Mutating a nanobody against a Methylophilus ANTAR domain-containing protein

The target was an ANTAR domain-containing protein from Methylophilus: MRPLITDTPAPPSSTPRILLSPADQKLVDSARDILMHQRDLSEEQAYSLLLEMAEKRKTGVADISLQLVNITKRLTI

The starting nanobody, numbered sequentially like the target, was: QLQLVESGGGLVQAGGSMRLSCAASRNSGIVASGWHRQAPGKQRELVAKIWHRGTDYADSVKGRFTISRDNTKNTVYLQMNSLKVEDTAVYYCAAADFDTNAVYWGQGTQVTVSS

Computed backbone of the complex, before any changes:
Amino acid sequence: MRPLITDTPAPPSSTPRILLSPADQKLVDSARDILMHQRDLSEEQAYSLLLEMAEKRKTGVADISLQLVNITKRLTI
Amino acid sequence: QLQLVESGGGLVQAGGSMRLSCAASRNSGIVASGWHRQAPGKQRELVAKIWHRGTDYADSVKGRFTISRDNTKNTVYLQMNSLKVEDTAVYYCAAADFDTNAVYWGQGTQVTVSS
């Protein structure tokens, strides 16, 4: 049983990371890469932006990441 | 709302070159851009795409067309070289926008390649 991340002080050097399934982690990594390249963000900044987007839309970070990845695929050859 | 405006189309002789431009009203939220074309009586087809993994091209234009992006001008370009009559179409700029979870299209610009 893991404690909730919000009840544990996060290390000061990085954005807190949510424990995800391997498939969900791949989605988050892909979405992070999209934001890093599209907005010239660092890895940490891109991940923080994903968390902010998830909070604003009242959903999980994996769901936001899936939405970001899916929208880029709508321009497929 | 995201607005896309194409320019640069017109009449050109076969073997010639032309550059299309697509100016966006903002670049925030855009996560992929592309050019599509639609010839009379045909379905719209993707010609070129630029995204975080680089660029992709339809087989019919590889080696002749180049897509590029200038983020400082919110503009995506399509450089078309060695034009053929079969490249005649209306060319549409497209952008995938995460902020609205939608793909946006320009009004189109006509490219006519004469022999």

All structures and effects on binding were computed predictions rather than measurements.

The first candidate, D99P, was predicted to leave affinity about the same. The CDR3 aspartate had formed a salt bridge with target R39, whereas proline lay against target M53 and made a backbone hydrogen bond to R57. The exchange was apparently even, and the starting design remained the running best.

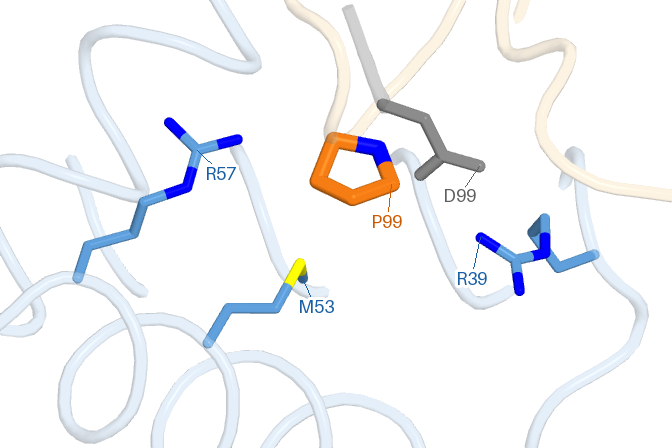
D99P with target R39, M53 and R57, showing the old side chain in gray, the new one in orange and target residues in blue. Here and below, any dashes link polar atoms that lie close in one sampled model; the description keeps to bonds found in a majority of the models.

D56T rendered the binder neither more nor less potent in the prediction and was set aside. Neither side chain at this CDR2 position kept a steady contact with the target.

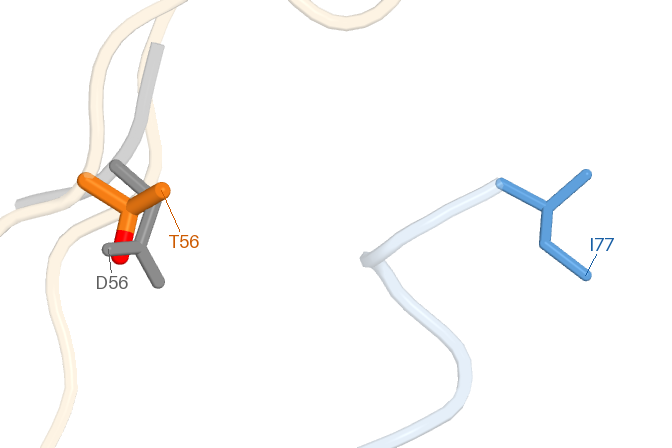
D56T with target I77.

With N27L+A96M, modelled binding got worse. N27 in CDR1 had only grazed target Q38, while A96 in CDR3 had nestled against target I71 and L75. The candidate could not be placed reliably. Crowding by methionine seemed plausible, although the mutations were not separated.

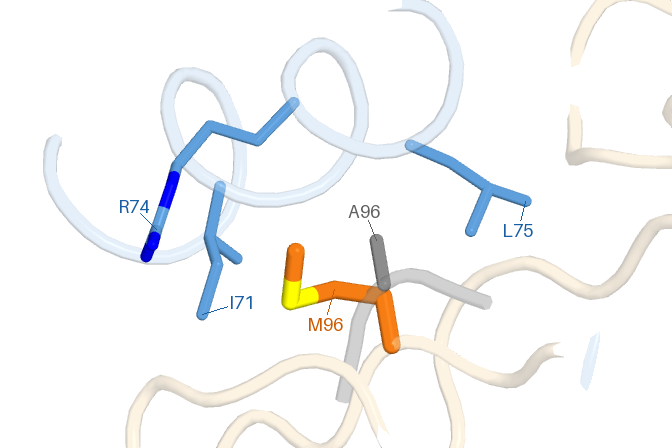
A96M with target I71, R74 and L75.

The computed call for G29D+V103Y was a loss. G29 in CDR1 had brushed target R39, and V103 in CDR3 had rested against target R74 and L75. No dependable complex emerged to show whether the added charge or the bulky ring was responsible.

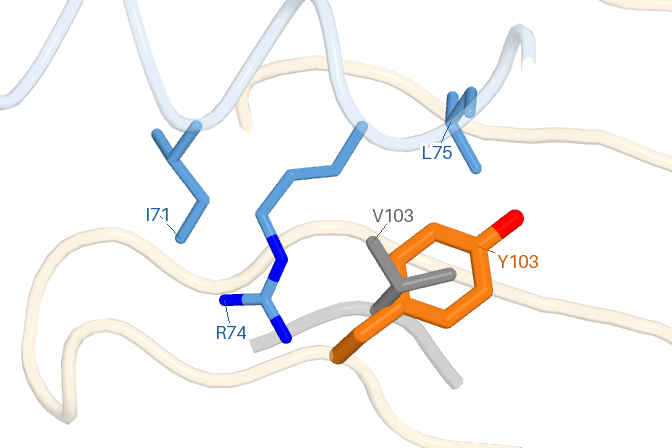
V103Y with target I71, R74 and L75.

According to the model, A96F decreased binding. This mutation alone left the binder without a well-defined position, suggesting that the space against target I71 and L75 suited alanine's methyl group but could not take a phenyl ring, however hydrophobic.

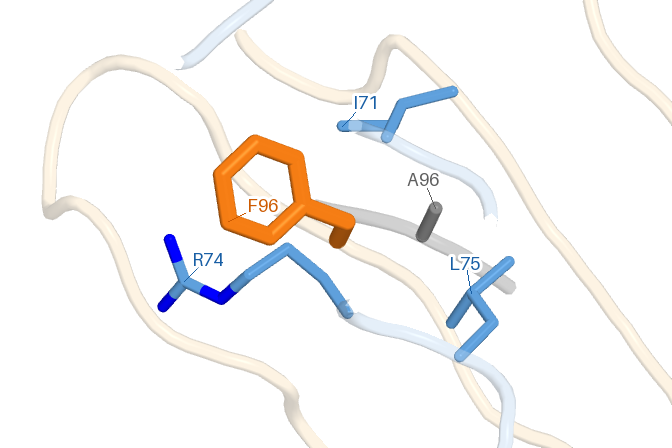
A96F with target I71, R74 and L75.

Introduced into the binder, A58W+A96M compromised predicted affinity. A58 in CDR2 had made no lasting target contact, and the new complex was too uncertain to interpret. Crowding of target I71 and L75 by methionine again fitted, though the tryptophan could also have contributed.

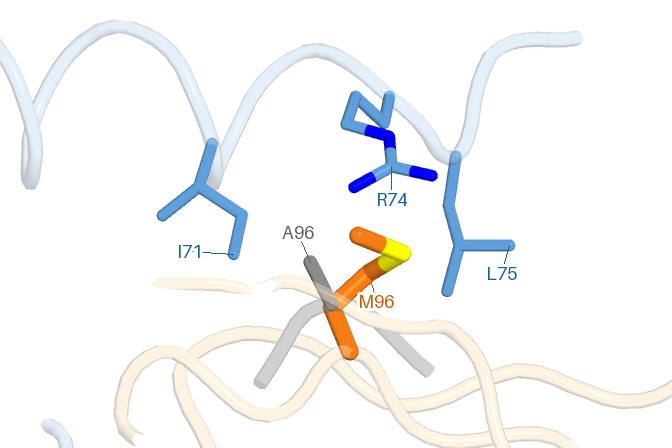
A96M beside target I71, R74 and L75.

V31S+D97I was flagged as a possible loss in predicted affinity. V31 in CDR1 had sat against target I34 and T72, while D97 in CDR3 had scarcely reached target I71. Serine may have weakened a hydrophobic contact, but with paired mutations and no trustworthy placement, the cause stayed open.

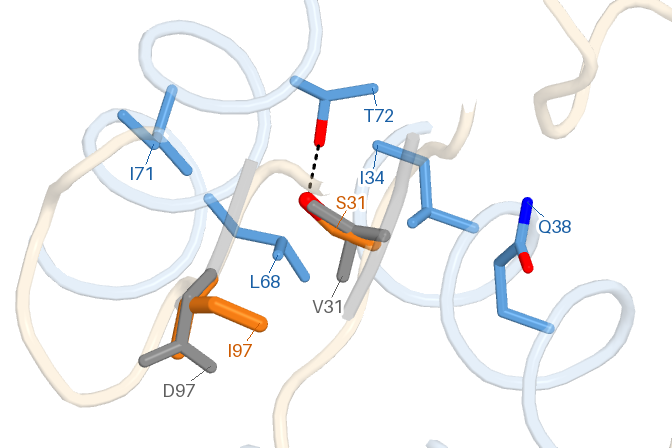
V31S+D97I with target I34, Q38, L68, I71 and T72.

H52W+A102F left the binder's expected potency about where it was. In CDR2, tryptophan kept histidine's contacts with target I34 and H37 and spread onto S30, D33 and T72, while binder W51 gained a backbone hydrogen bond to target H37. Position 102 in CDR3 only skimmed target I71 and R74, before and after. The broader contact brought no evident benefit, and neither mutation was kept.

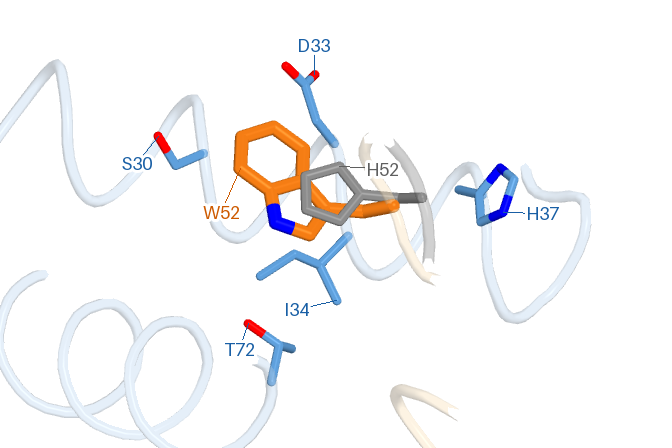
H52W with target S30, D33, I34, H37 and T72.

When it came to A96I+F98I, predicted binding got worse. F98 in CDR3 had lain against target M53, R57, Q67 and L68, with a backbone hydrogen bond to R57. The candidate found no convincing orientation, perhaps through losing that ring, enlarging binder position 96, or both.

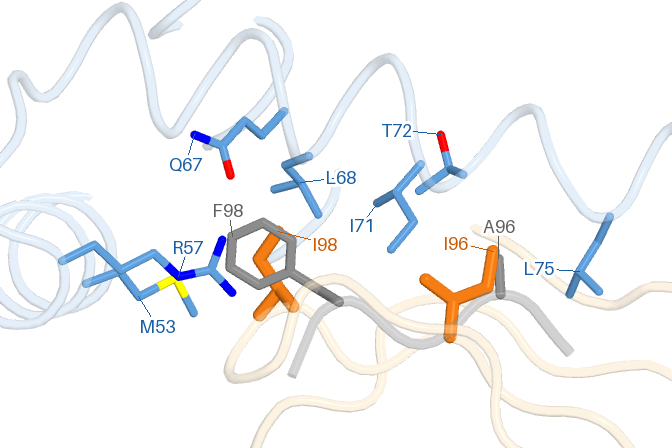
A96I+F98I with target M53, R57, Q67, L68, I71 and L75.

The modelled binding call for G34R was a gain. The CDR1 glycine had hardly reached target L75, but arginine leaned against it and hydrogen-bonded to its backbone. Binder K49 shifted from target T72 and L75 to T76, binder V31 picked up target I71, and binder D99 lost its salt bridge. A long hydrogen-bond donor probably suited the backbone carbonyls at the end of this target helix. The candidate became the running best.

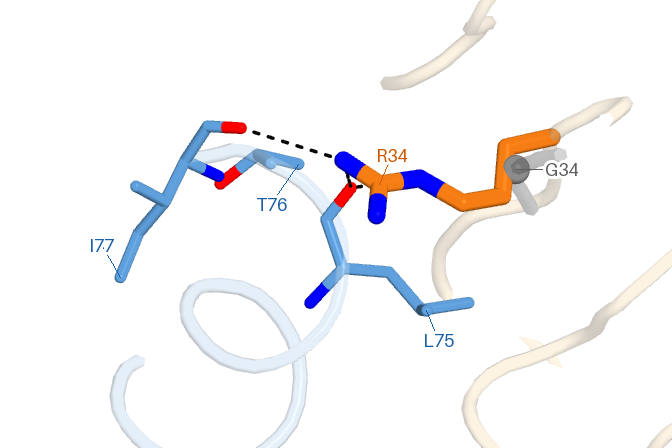
G34R with target L75, T76 and I77.

In the model, A32R+R34Y decreased binding sharply. A32 in CDR1 had lightly touched target Q38, T72, L75 and T76, so arginine may not have fitted there. The pair also removed the arginine that bonded to the backbone of target L75. No reliable structure distinguished these explanations.

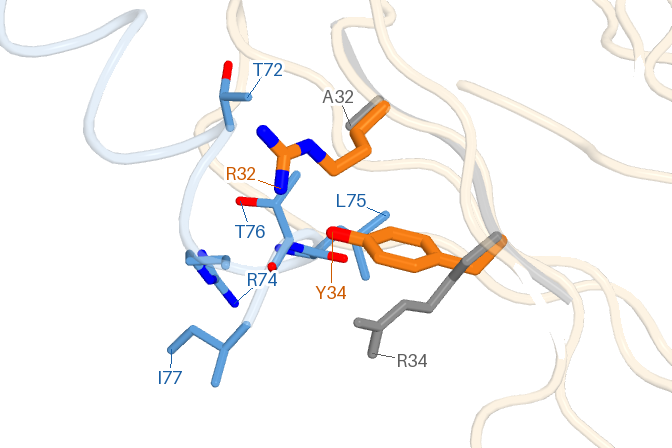
A32R+R34Y laid onto the earlier design's pose, with target T72, L75, T76 and I77.

A96R+N101R gave a severely compromised predicted affinity. N101 in CDR3 had made a backbone hydrogen bond to target R74. The new arrangement was unresolved, but a large charged residue against target I71 and L75, or repulsion from R74, could have been the cause.

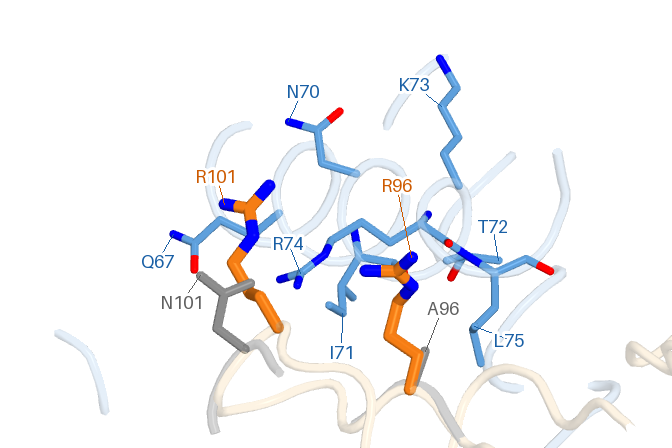
A96R+N101R laid onto the earlier design's pose, with target I71, R74 and L75.

The prediction flagged H52L as a possible large loss of affinity. In the running best, histidine had contacted target D33, I34 and H37, and with leucine the binder could not be positioned with confidence. Since tryptophan had been tolerated alongside A102F, this partly polar patch may have preferred a flat ring with a polar group.

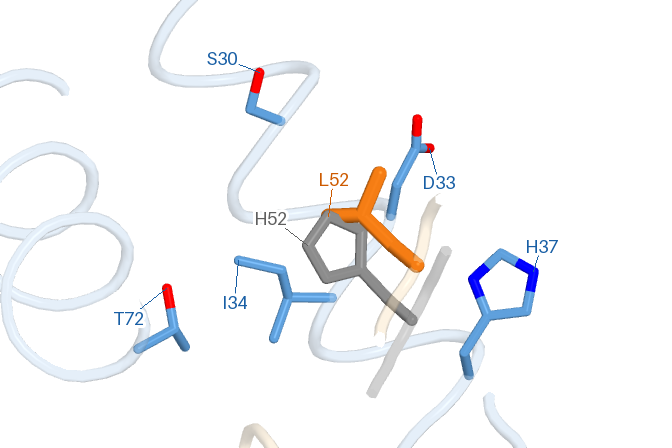
H52L with target D33, I34 and H37.

A96R+A102V rendered the binder far less potent in the model. A102 had been marginal to the interface, and no credible complex was obtained. Suspicion again fell on arginine beside target I71 and L75, although A96R was never tried alone.

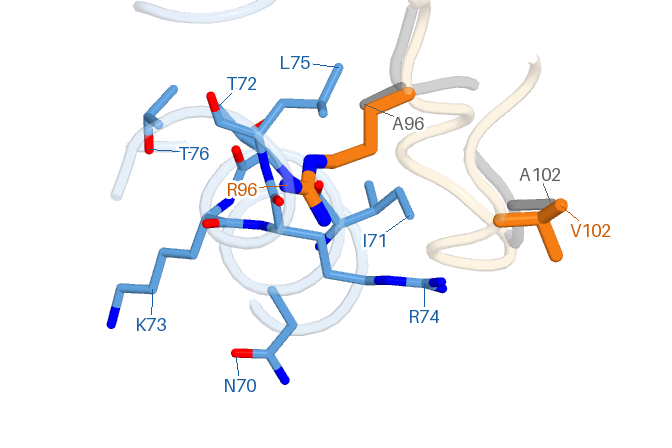
A96R+A102V laid onto the earlier design's pose, with target I71, R74 and L75.

As for H52Q, computed binding got worse. Glutamine still met target D33 and I34 and made a backbone hydrogen bond to H37, which binder I50 now also touched. However, binder V31 lost target I34 and I71, and binder K49 lost its bond to the target T76 backbone. Polarity may have made glutamine less disruptive than leucine without replacing the ring's shape.

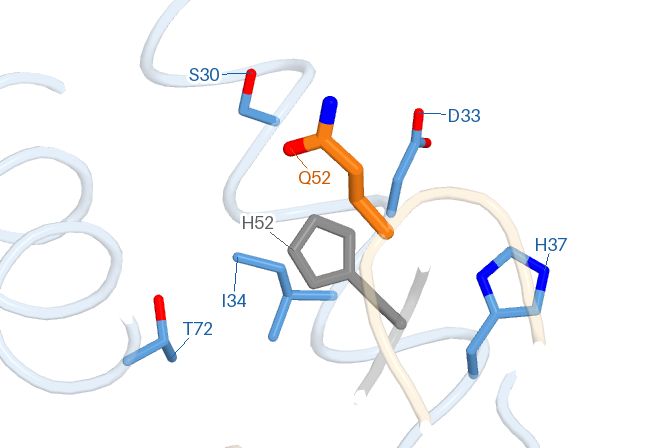
H52Q with target D33, I34 and H37.

For I30Q+A95V, the predicted call was a gain. Before and after, position 30 in CDR1 merely brushed target Q38, as position 95 in CDR3 did target L75. Hydrogen bonds from binder N71 to target D40 and from binder N101 to target R74 disappeared. The contacts did not explain the result, and neither mutation could be credited alone. Both joined G34R in the running best.

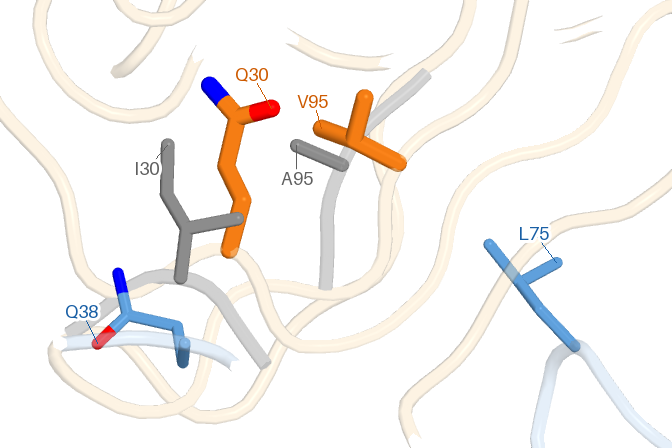
I30Q+A95V with target Q38 and L75.

According to the model, V31I+D97E weakened binding. Isoleucine added target L68 to valine's contacts, while glutamate had no stable target partner. Binder A32, H52 and N71 gained interactions with target L75, Q38 and D40, respectively. Against that, binder R34 lost a hydrogen bond to the target I77 backbone, and binder W51 and H52 parted from target T72 and D33. The larger side chains may have nudged the binder out of register.

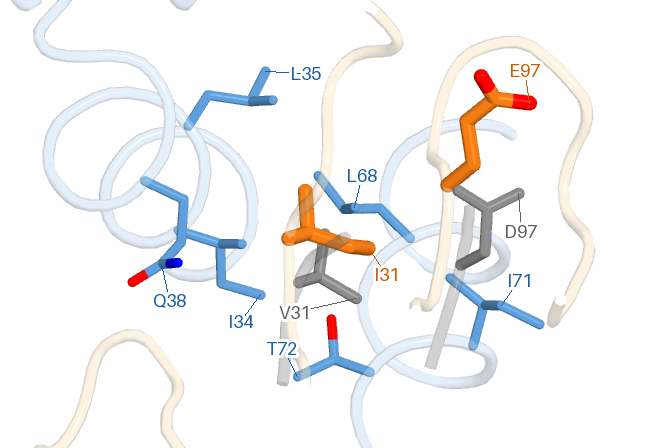
V31I+D97E with target I34, L68, I71 and T72.

Introducing F98Y improved expected affinity. Tyrosine kept target M53 and L68, traded packing against R57, Q67 and I71 for L35, R39 and L49, and made a backbone hydrogen bond to R57. Binder S28 and Q30 gained backbone hydrogen bonds to target R39. Binder V31 exchanged target I71 and T72 for Q38, and binder W51 also left target T72. The hydroxyl may have favored a new seat for the ring, between hydrophobic and polar neighbors. F98Y was carried into the running best.

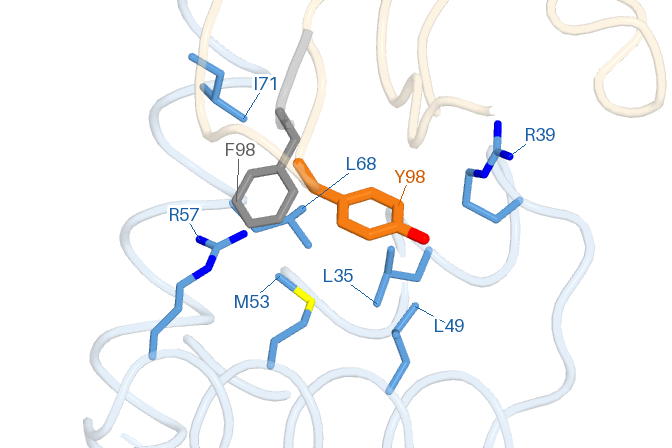
F98Y with target L35, R39, L49, M53, R57 and L68.

V103W was flagged as a possible large drop in computed affinity. Valine had fitted against target I71, R74 and L75, whereas the tryptophan candidate had no reliable binding mode. The site probably lacked room for a large ring, consistent with the earlier pair containing V103Y.

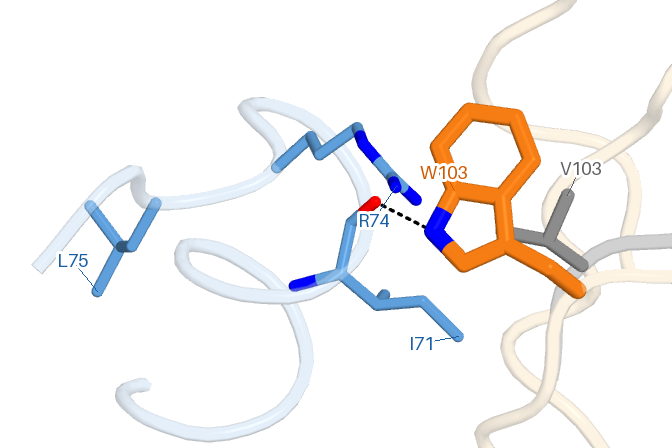
V103W with target I71, R74 and L75.

The overall best, I30Q+G34R+A95V+F98Y, had a confidently modelled interface and was predicted to bind far better than the start: QLQLVESGGGLVQAGGSMRLSCAASRNSGQVASRWHRQAPGKQRELVAKIWHRGTDYADSVKGRFTISRDNTKNTVYLQMNSLKVEDTAVYYCAVADYDTNAVYWGQGTQVTVSS

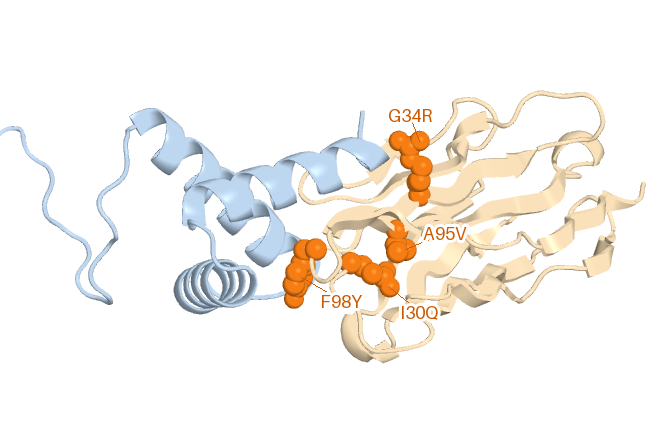
The whole final complex, with the target pale blue, the binder pale orange and side chains that differ from the start as orange spheres.

The predictions favored small hydrophobic side chains against target I71 and L75, namely binder A96 and V103, with arginine at binder position 34 bonding to the backbone of target L75 and I77. They favored tyrosine at binder position 98 among target L35, R39, L49, M53 and L68, and a ring such as histidine at binder position 52 against target I34 and H37. Binder V31 was best retained, while binder Q30 and V95 were supported only as a pair. In the final model, binder K49 and W51 held target T76, and framework residues R69 and N71 made polar contacts along target H37 to D40, though none of these binder positions was varied.

The changes to avoid, by these predictions, were bulk at binder positions 96 and 103 and leucine or glutamine at 52. Extra contact alone did not ensure better predicted binding.